# Antibody Fv design against a bacterial glutaredoxin domain-containing protein

The target was a glutaredoxin domain-containing protein from bacteria, or possibly one domain of it.

Target sequence: MTRGVDEIYVAKGKKAVHLDLKASRPGKAELLALLLGPTGGLRAPTLRVGRTLLVGFNEEAYAKILK

Starting Fv: VH: QVQLPESGPRLVKPSETLSLTCSVSGESDDDDLYQWTWIRQHPGKGLEWIGNILSDGTTYYSPSLKTRLTISIDTSKNQFYLRLNSATAADTAVYYCARKRLDTEQEGYVTLIIDVWGQGTTVTVSS VL: DIVMTQSPLSLPVTPGEPASISCRSSQSLLTSNGTNKLDWYLQKPGQSPQLLIYLASIRFSGVPDRFSGSGSGTYFTLKISRVEAEDVGVYYCMQNHQSPLTFGQGTKVEIK

The two are predicted to dock like this:
């Protein structure tokens, strides 16, 4: 588990993929592949809000999590 | 504490392959996300990033080295490797393995940091 | 590639006095969410580099508060408020904004 993170929202086009790390956890390399861009850098933007990680920009996920 | 000793030949002839091993030892947080990293330091000069590898074998290479570069990993041995083909004098450097980690400790902002470095091993490319 | 340029390249210091090192990048390191992807490392004599500051201004765990980082965009500064003998070594800035990661050429801090 990423330290202090229970869930991740990953932007995929206009949609967000929701990962509940308490319910089901991808392998570490698979999880990193969701966080990283094609050159191995962290996707921009990436934010931590409480125990939620927001990966990439998604308007609905930001509205839901950032209020 | 995590340690990342490098090993391999100290002298490589021009046109031959430079090969190094990084052995990962010590305790790591099982929940942390790591990229295993090679960086080199040229004599009297600065540092140069070489590439990263994930535990599933996915690699990210410096564009300037990509055509000569292979990084591989053996998770059963806790080791990752550097191969740099067609060595030249320009490849003479101190080679470091390092650990790149996702840092989520700060509320708001998230980044990748290089938080552990090996001790470095000097490789000389010379006739 | 983003070119990182440090100044000065050599910095002789007297213990107890302040020190300042600058780093310029050929492109902005500011992200869309307001962070600057600029890290500072110290390589003490005979040692490997160690992280001091990340995101331009955040001290890494265990780094004394006499070290501070500031700046935004293309110009950044590392300051040591009161230099101690253990602070000697080569200081590097590094951009973590785009691949490939690139380093400054280093600033050697030594006691005069």
């Amino acid at each position: 588990m990423t330290r202090g993170v229970d869930e991740i929202y990953v932007a995929k086009g206009k949609k967000a993929v929701h990962l509940d790390l308490k319910a089901s956890r991808p392998g570490k390399a698979e999880l990193l592949a969701l966080l990283l861009g094609p050159t191995g850098g962290l996707r921009a933007p990436t934010l931590r809000v409480g125990r939620t990680l927001l990966v990439g920009f998604n308007e609905e996920a930001y509205a839901k999590i950032l209020k | 504490q995590v340690q990342l000793p490098e090993s391999g030949p100290r002298l490589v002839k021009p046109s031959e392959t430079l090969s190094l091993t990084c052995s990962v030892s010590g305790e790591s947080d099982d929940d942390d996300l790591y990229q295993w990293t090679w960086i080199r330091q040229h004599p009297g000069k600065g540092l140069e990033w070489i590439g990263n590898i994930l535990s599933d074998g996915t690699t990210y290479y410096s564009p300037s080295l990509k055509t000569r570069l292979t990084i591989s990993i053996d998770t059963s041995k806790n080791q990752f490797y550097l191969r740099l083909n067609s060595a030249t004098a320009a490849d003479t450097a101190v080679y470091y393995c390092a650990r790149k980690r996702l840092d989520t400790e700060q509320e708001g902002y998230v980044t990748l940091i290089i938080d552990v470095w090996g001790q470095g091993t000097t490789v000389t490319v010379s006739s | 590639d983003i070119v990182m340029t440090q100044s000065p390249l050599s910095l002789p210091v007297t213990p107890g006095e302040p020190a300042s090192i600058s780093c310029r990048s050929s492109q902005s390191l500011l992200t869309s969410n307001g962070t600057n992807k600029l890290d500072w490392y110290l390589q003490k004599p005979g040692q490997s580099p160690q992280l001091l500051i990340y995101l331009a201004s955040i001290r890494f765990s265990g780094v004394p508060d006499r070290f501070s980082g500031s700046g935004s965009g293309t110009y950044f500064t590392l300051k040591i408020s009161r230099v101690e003998a253990e602070d000697v070594g080569v200081y590097y800035c590094m951009q973590n904004h785009q691949s490939p990661l690139t380093f400054g050429q280093g600033t050697k801090v030594e006691i005069k």

The site took in the target's N-terminus (M1 to R3), a helix (K28 to L35), the following loop (L36 to P45) and a strand region around T46 to L53. Antibody residues are marked HC (heavy chain) or LC (light chain) and numbered sequentially along each chain, rather than by an antibody numbering scheme. All structures and outcomes here came from computation, not measurement.

## 1. HC D30->Y/E107->S/L112->S

HC D30->Y/E107->S/L112->S rendered the binder far less potent in the prediction. HC D30 had hydrogen-bonded through its backbone to target K28, HC E107 had met target V49 and bonded to the G50 backbone, and HC L112 had rested against target G41 and L42. The mutant could not be placed reliably. Shortening the two CDR-H3 side chains may have removed useful contact, but no substitution could be blamed individually.

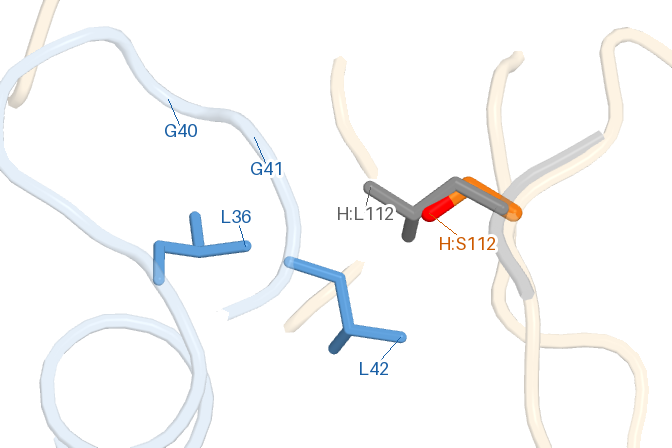
HC L112->S laid onto the earlier pose near target G41 and L42, with the old side chain gray, the new one orange and target residues blue. Only one of the repeated predictions is pictured each time, with dashes for its possible hydrogen bonds; some don't hold up in repeat predictions, and the text doesn't count them.

## 2. HC L54->H

For the HC L54->H mutant, expected binding was much weaker than that of the best design so far. The CDR-H2 leucine had lain against target L32 and L36, and with histidine no dependable complex emerged. A polar ring probably suited this hydrophobic patch poorly.

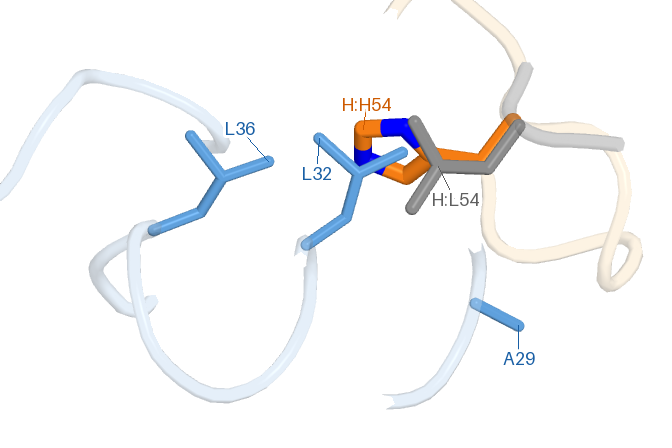
HC L54->H beside target A29, L32 and L36.

## 3. LC N33->D

The binder bearing LC N33->D was predicted to perform like the best design so far and was not kept. Both residues touched target P45 from CDR-L1, and their similar shapes may explain the tolerance. Elsewhere, gains such as a salt bridge from HC D30 to target K28 came alongside lost CDR-H3 contacts with target L47 and V49.

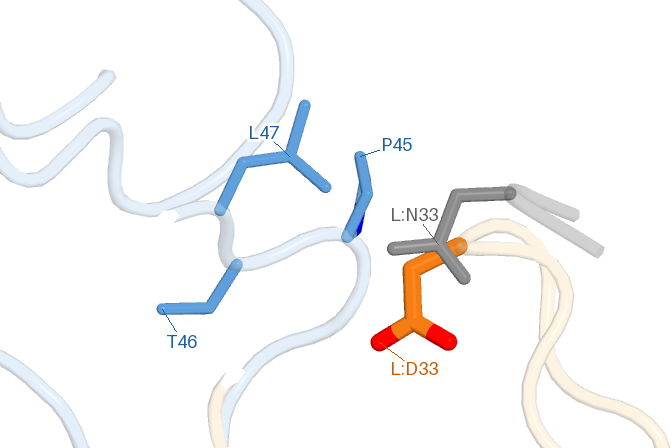
LC N33->D beside target P45, T46 and L47.

## 4. HC S55->F/E107->T/V110->N

With HC S55->F/E107->T/V110->N, predicted affinity fell sharply. HC S55 in CDR-H2 had made no lasting contact, whereas HC E107 had reached target V49 and G50, and HC V110 had nestled against target T46, L47, R48 and L53. The mutant's position was uncertain. A polar amide in place of that valine was a plausible cause, though it was never tested alone.

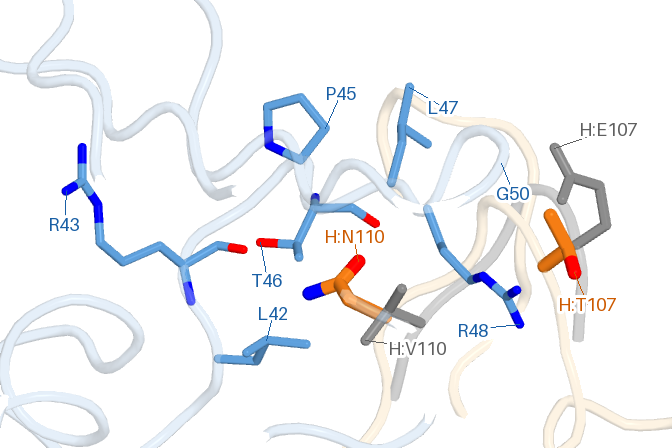
HC V110->N and E107->T laid onto the earlier pose near target T46, L47, R48 and G50.

## 5. HC D31->W/E107->A/LC S99->N

HC D31->W/E107->A/LC S99->N made the modelled binder much less potent. HC D31 had hydrogen-bonded to the backbone of target M1, HC E107 to that of target G50, and LC S99 in CDR-L3 had touched target T39. No convincing binding mode remained. Neither tryptophan nor alanine can accept a side-chain hydrogen bond as a carboxylate does, which may have contributed.

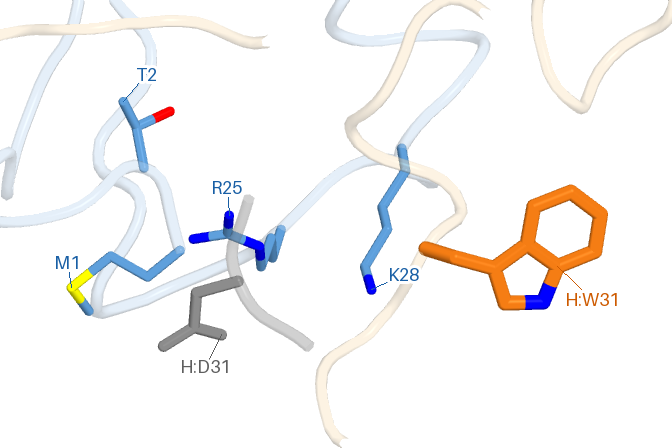
HC D31->W laid onto the earlier pose near target M1, T2 and K28.

## 6. HC L33->Y/Y60->Q/G108->W

For HC L33->Y/Y60->Q/G108->W, the computed binding was far weaker than that of the best design so far. HC L33 had sat against target K28, L31 and L32 on the helix, and HC Y60 had covered target L36, T39 and G40. HC G108 had paired backbone to backbone with target R48. The mutant had no trustworthy pose, perhaps through crowding by the new rings or loss of the old one.

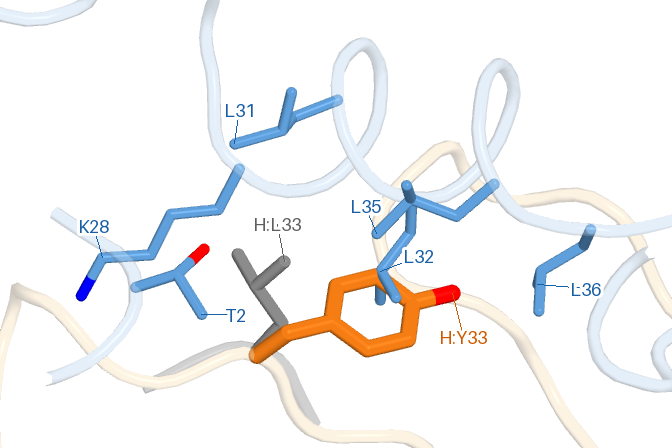
HC L33->Y laid onto the earlier pose near target K28, L31 and L32.

## 7. HC Y60->F

The binder bearing HC Y60->F matched the best design so far in predicted binding and was not adopted. Phenylalanine kept the CDR-H2 contacts with target L36, T39 and G40 and added P38, while contacts elsewhere with target P45, L47 and V49 dropped away. The tyrosine hydroxyl appeared dispensable.

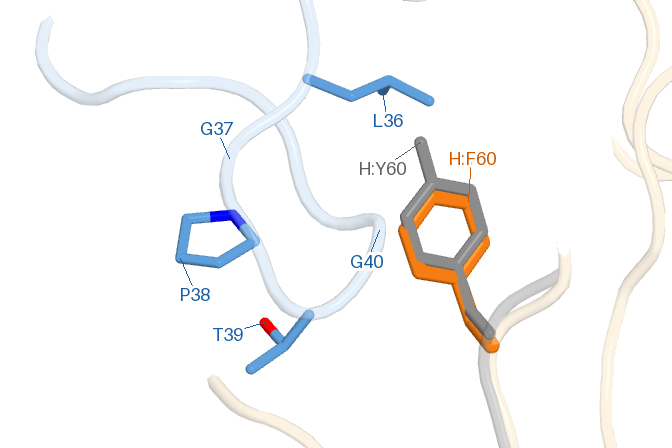
HC Y60->F beside target L36, P38, T39 and G40.

## 8. HC Y60->K

HC Y60->K sent predicted affinity steeply down. Where tyrosine had lain over target L36, T39 and G40, lysine gave no reliable arrangement. Together with the phenylalanine result, this suggested that the uncharged target loop favored a flat ring over a flexible, charged chain.

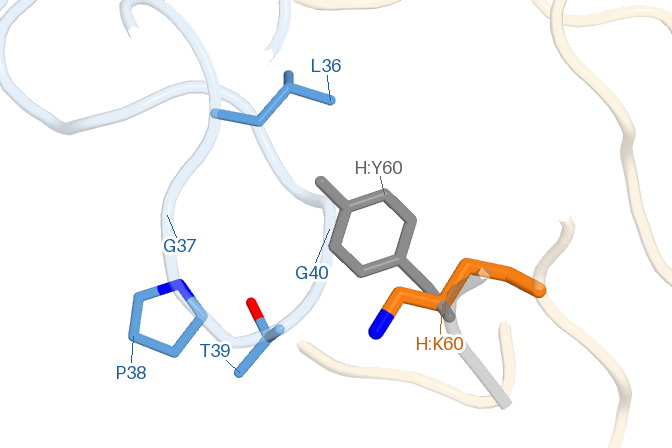
HC Y60->K beside target L36, T39 and G40.

## 9. LC S99->L

LC S99->L left the binder far less potent by prediction. Serine had touched target T39, and the leucine mutant could not be positioned with any certainty. There may have been too little room for a bulky side chain, although the modest original contact did not explain so large a drop.

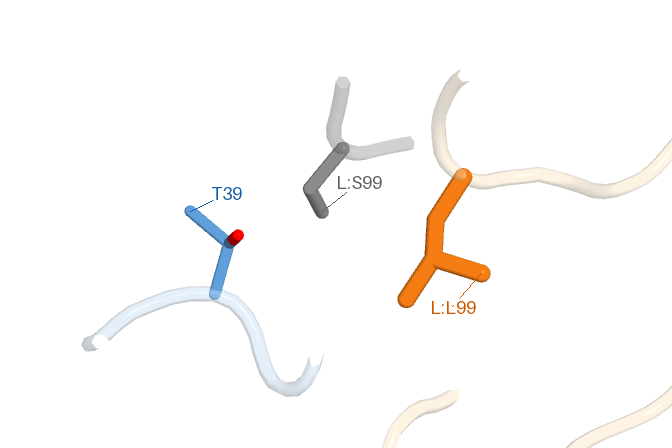
LC S99->L beside target T39.

## 10. LC S32->K

For the LC S32->K mutant, expected binding was on par with the best design so far, so it was not retained. Neither serine nor lysine made a persistent target contact. This CDR-L1 position probably lay far enough outside the interface to tolerate the added length and charge.

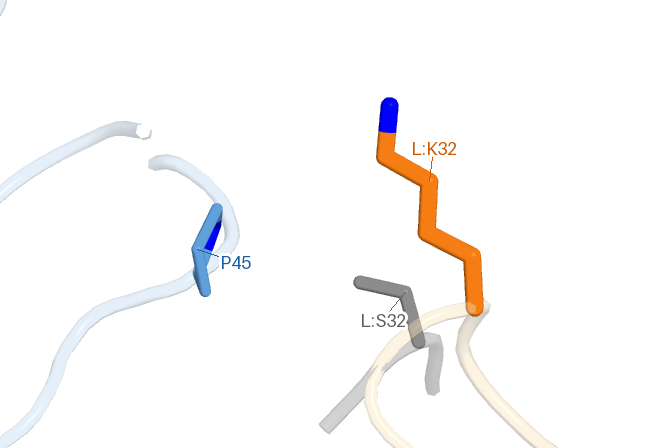
LC S32->K with target P45.

## 11. HC Y60->F/T104->D/LC N33->D

The binder bearing HC Y60->F/T104->D/LC N33->D was predicted to outperform the best design so far, and all three substitutions were carried forward. HC F60 again added target P38 to its contacts, and LC D33 stayed against target P45. In CDR-H3, HC T104 had touched target T2 and V5 and hydrogen-bonded with R3 and R48, whereas the aspartate only grazed target M1. HC L33 also gained contact with target T2.

The other two substitutions had each been neutral alone, which pointed to HC D104 or to a combined effect. An acid might suit the nearby target arginines, but the contacts did not account for the gain.

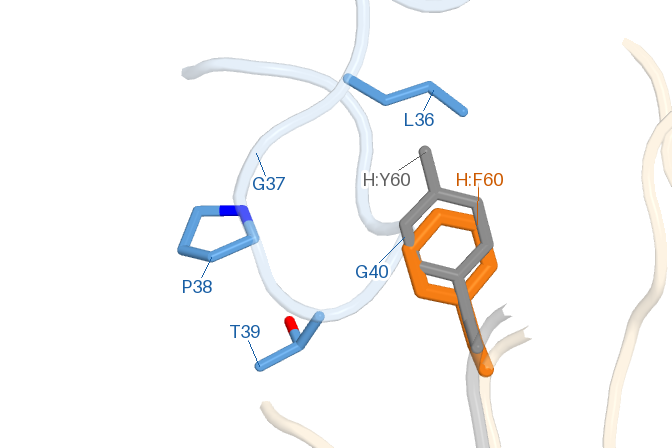
HC Y60->F beside target L36, P38, T39 and G40.

## 12. HC D31->L

With HC D31->L, predicted affinity went down. In the updated design, this CDR-H1 aspartate had hydrogen-bonded through its backbone to target T2. Leucine held no stable contact, and HC L33 also lost target T2, although HC D30 gained a salt bridge with target K28. The aspartate may have helped hold the loop against the target's positively charged N-terminal segment.

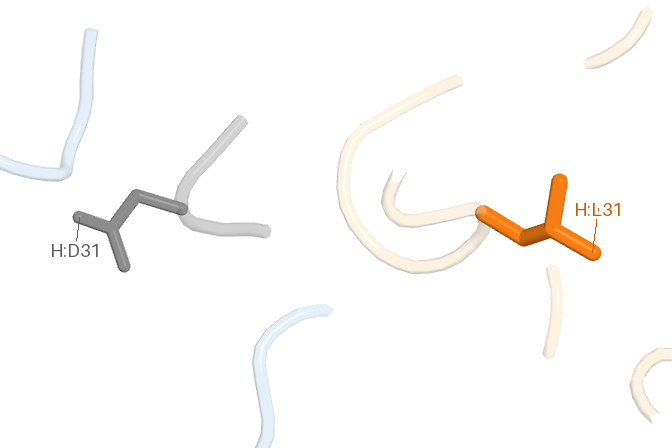
HC D31->L, with the old binder laid onto the new pose and no target residue close enough to be drawn.

## 13. HC D29->N/D103->H/Y109->T

HC D29->N/D103->H/Y109->T rendered the computed binder much less potent. HC D29 in CDR-H1 had formed a salt bridge with target R3. In CDR-H3, HC D103 had just brushed target M1, and HC Y109 had leaned on target P45 and L47. The mutant's placement was unresolved. Losing two negative charges and an aromatic ring could have mattered, but their effects could not be separated.

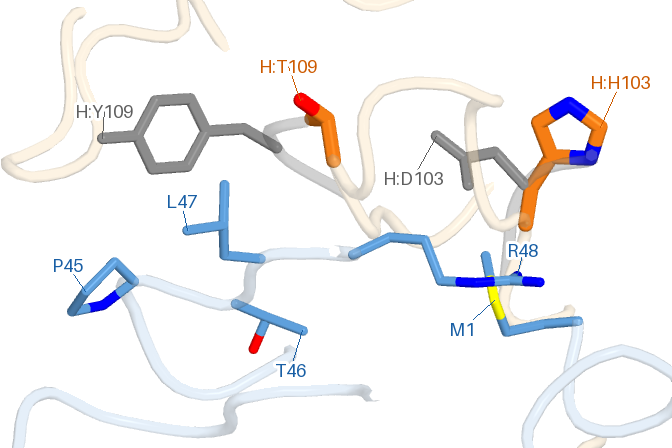
HC Y109->T and D103->H laid onto the earlier pose near target M1, P45 and L47.

## 14. HC L54->Y/F60->S/LC D33->W

For HC L54->Y/F60->S/LC D33->W, expected binding was far below that of the best design so far. HC L54 had contacted target L32 and L36, HC F60 the target loop from L36 to G40, and LC D33 target P45. No credible complex was obtained. The result fitted the earlier sensitivity at HC 54 and HC 60, leaving the tryptophan's own effect unknown.

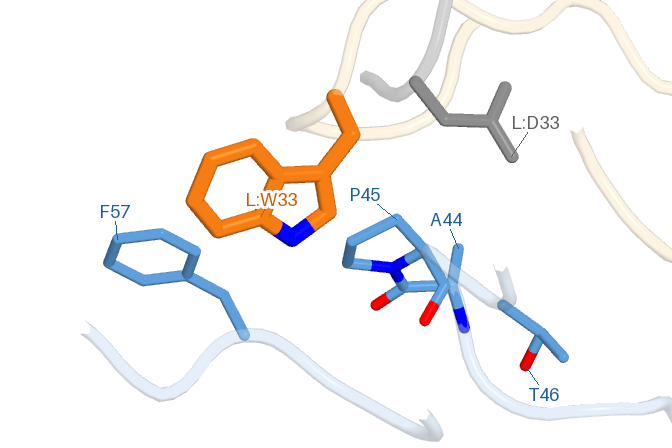
LC D33->W beside target A44, P45 and T46.

## 15. HC D29->S

The binder bearing HC D29->S underperformed the best design so far in the prediction. Aspartate had lain against target R3 and formed a salt bridge with it, while serine had no consistent contact. A new contact between HC L33 and target L35 did not compensate, suggesting that the charge pair was useful.

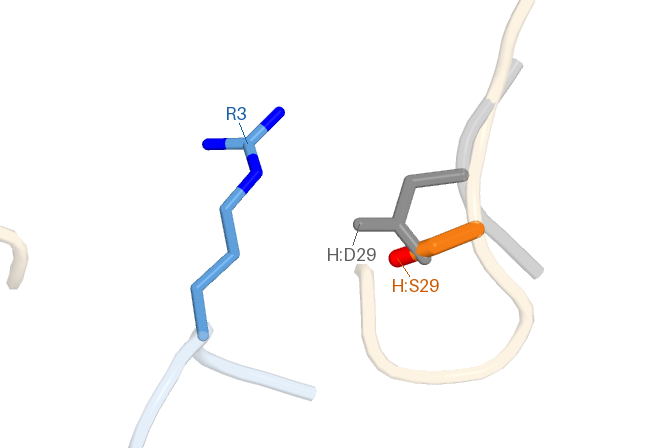
HC D29->S with target R3.

## 16. HC D56->I/D104->K/G108->E

HC D56->I/D104->K/G108->E caused a large fall in predicted affinity. HC D56 in CDR-H2 had touched target A29, HC D104 had skimmed target M1, and HC G108 had shared a backbone hydrogen bond with target R48. The mutant lacked a well-defined pose. Lysine may have been repelled by the target arginines, but either other substitution could also have been responsible.

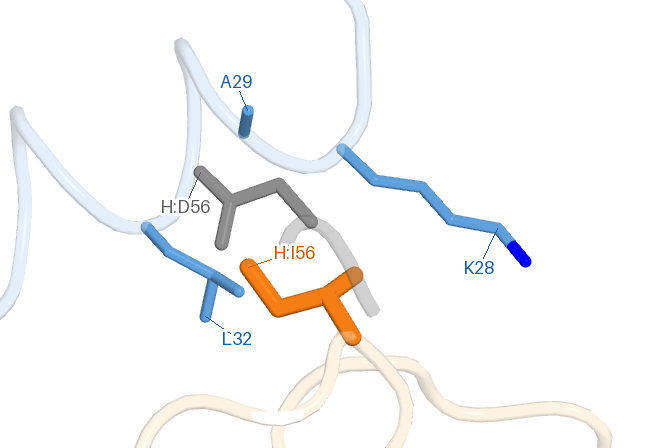
HC D56->I beside target K28, A29 and L32.

## 17. HC Q35->M

HC Q35->M made the binder more potent in the prediction and was carried forward. The CDR-H1 glutamine had hydrogen-bonded to the backbone of target G40, whereas methionine settled against target L32 and L36. Nonpolar contact with these leucines was apparently worth more than the polar bond. Among other shifts, HC L102 reached target L35 and HC D104 reached target R48, while HC V110 lost a backbone bond with target T46.

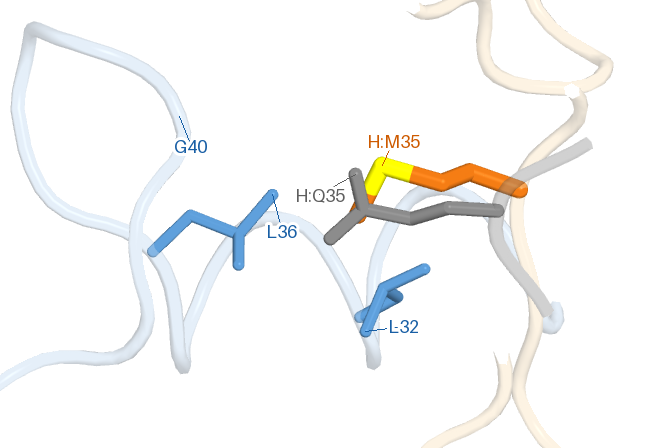
HC Q35->M beside target L32, L36 and G40.

## 18. HC L54->V/G108->P/L112->I

For HC L54->V/G108->P/L112->I, expected binding was stronger than that of the best design so far, and all three were kept. HC V54 contacted target A29 and L32, where leucine had met L32, A33 and L36. HC P108 preserved the backbone bond with target R48 and added contact with target L47, while HC I112 stayed against target L42. Elsewhere, HC D32 gained a bond to the target M1 backbone, and HC M35 lost target L32.

Proline may have stiffened CDR-H3 in a useful shape, and the other substitutions preserved nonpolar character. None could be credited alone.

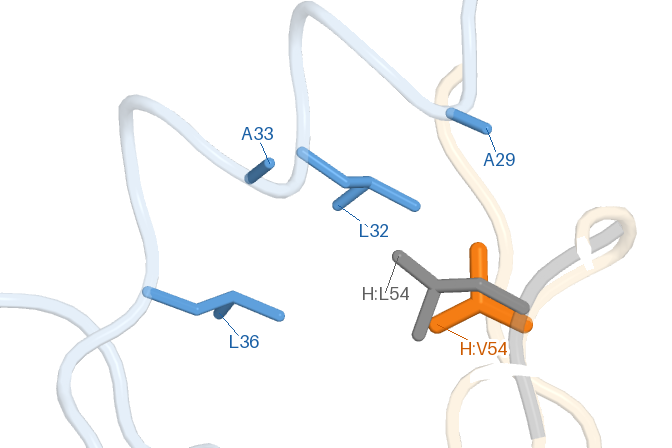
HC L54->V beside target A29, L32, A33 and L36.

## The final design

The overall best carried HC Q35->M/L54->V/Y60->F/T104->D/G108->P/L112->I and LC N33->D. It was predicted to bind far better than the starting Fv, with a confidently modelled interface.

Final Fv: VH: QVQLPESGPRLVKPSETLSLTCSVSGESDDDDLYMWTWIRQHPGKGLEWIGNIVSDGTTFYSPSLKTRLTISIDTSKNQFYLRLNSATAADTAVYYCARKRLDDEQEPYVTIIIDVWGQGTTVTVSS VL: DIVMTQSPLSLPVTPGEPASISCRSSQSLLTSDGTNKLDWYLQKPGQSPQLLIYLASIRFSGVPDRFSGSGSGTYFTLKISRVEAEDVGVYYCMQNHQSPLTFGQGTKVEIK

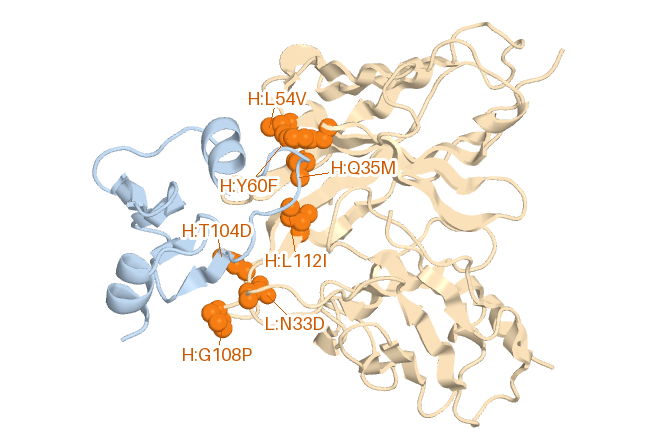
The whole final complex, with the target pale blue, the binder pale orange and side chains that differ from the start as orange spheres.

## What the target wants from a binder

The predictions favored nonpolar side chains against the target's leucine-rich helix and following loop, supplied by HC L33, M35, V54 and L102, with an aromatic ring at HC 60 over target L36, T39 and G40. Along the target strand, the final model used HC P108 and V110 against L47, a backbone bond from HC 108 to R48, and HC E107 bonded to G50. HC I112 covered target L42.

They also favored acids facing the target's N-terminus and arginines. HC D29 and D31 both formed salt bridges with target R3 in the final model, and replacing either alone had weakened predicted binding. HC D104 paired with target R48, though its benefit was never isolated.

The clearest things to avoid, by these predictions, were histidine at HC 54, lysine at HC 60, leucine in place of the small LC S99, and loss of the acids at HC 29 and HC 31.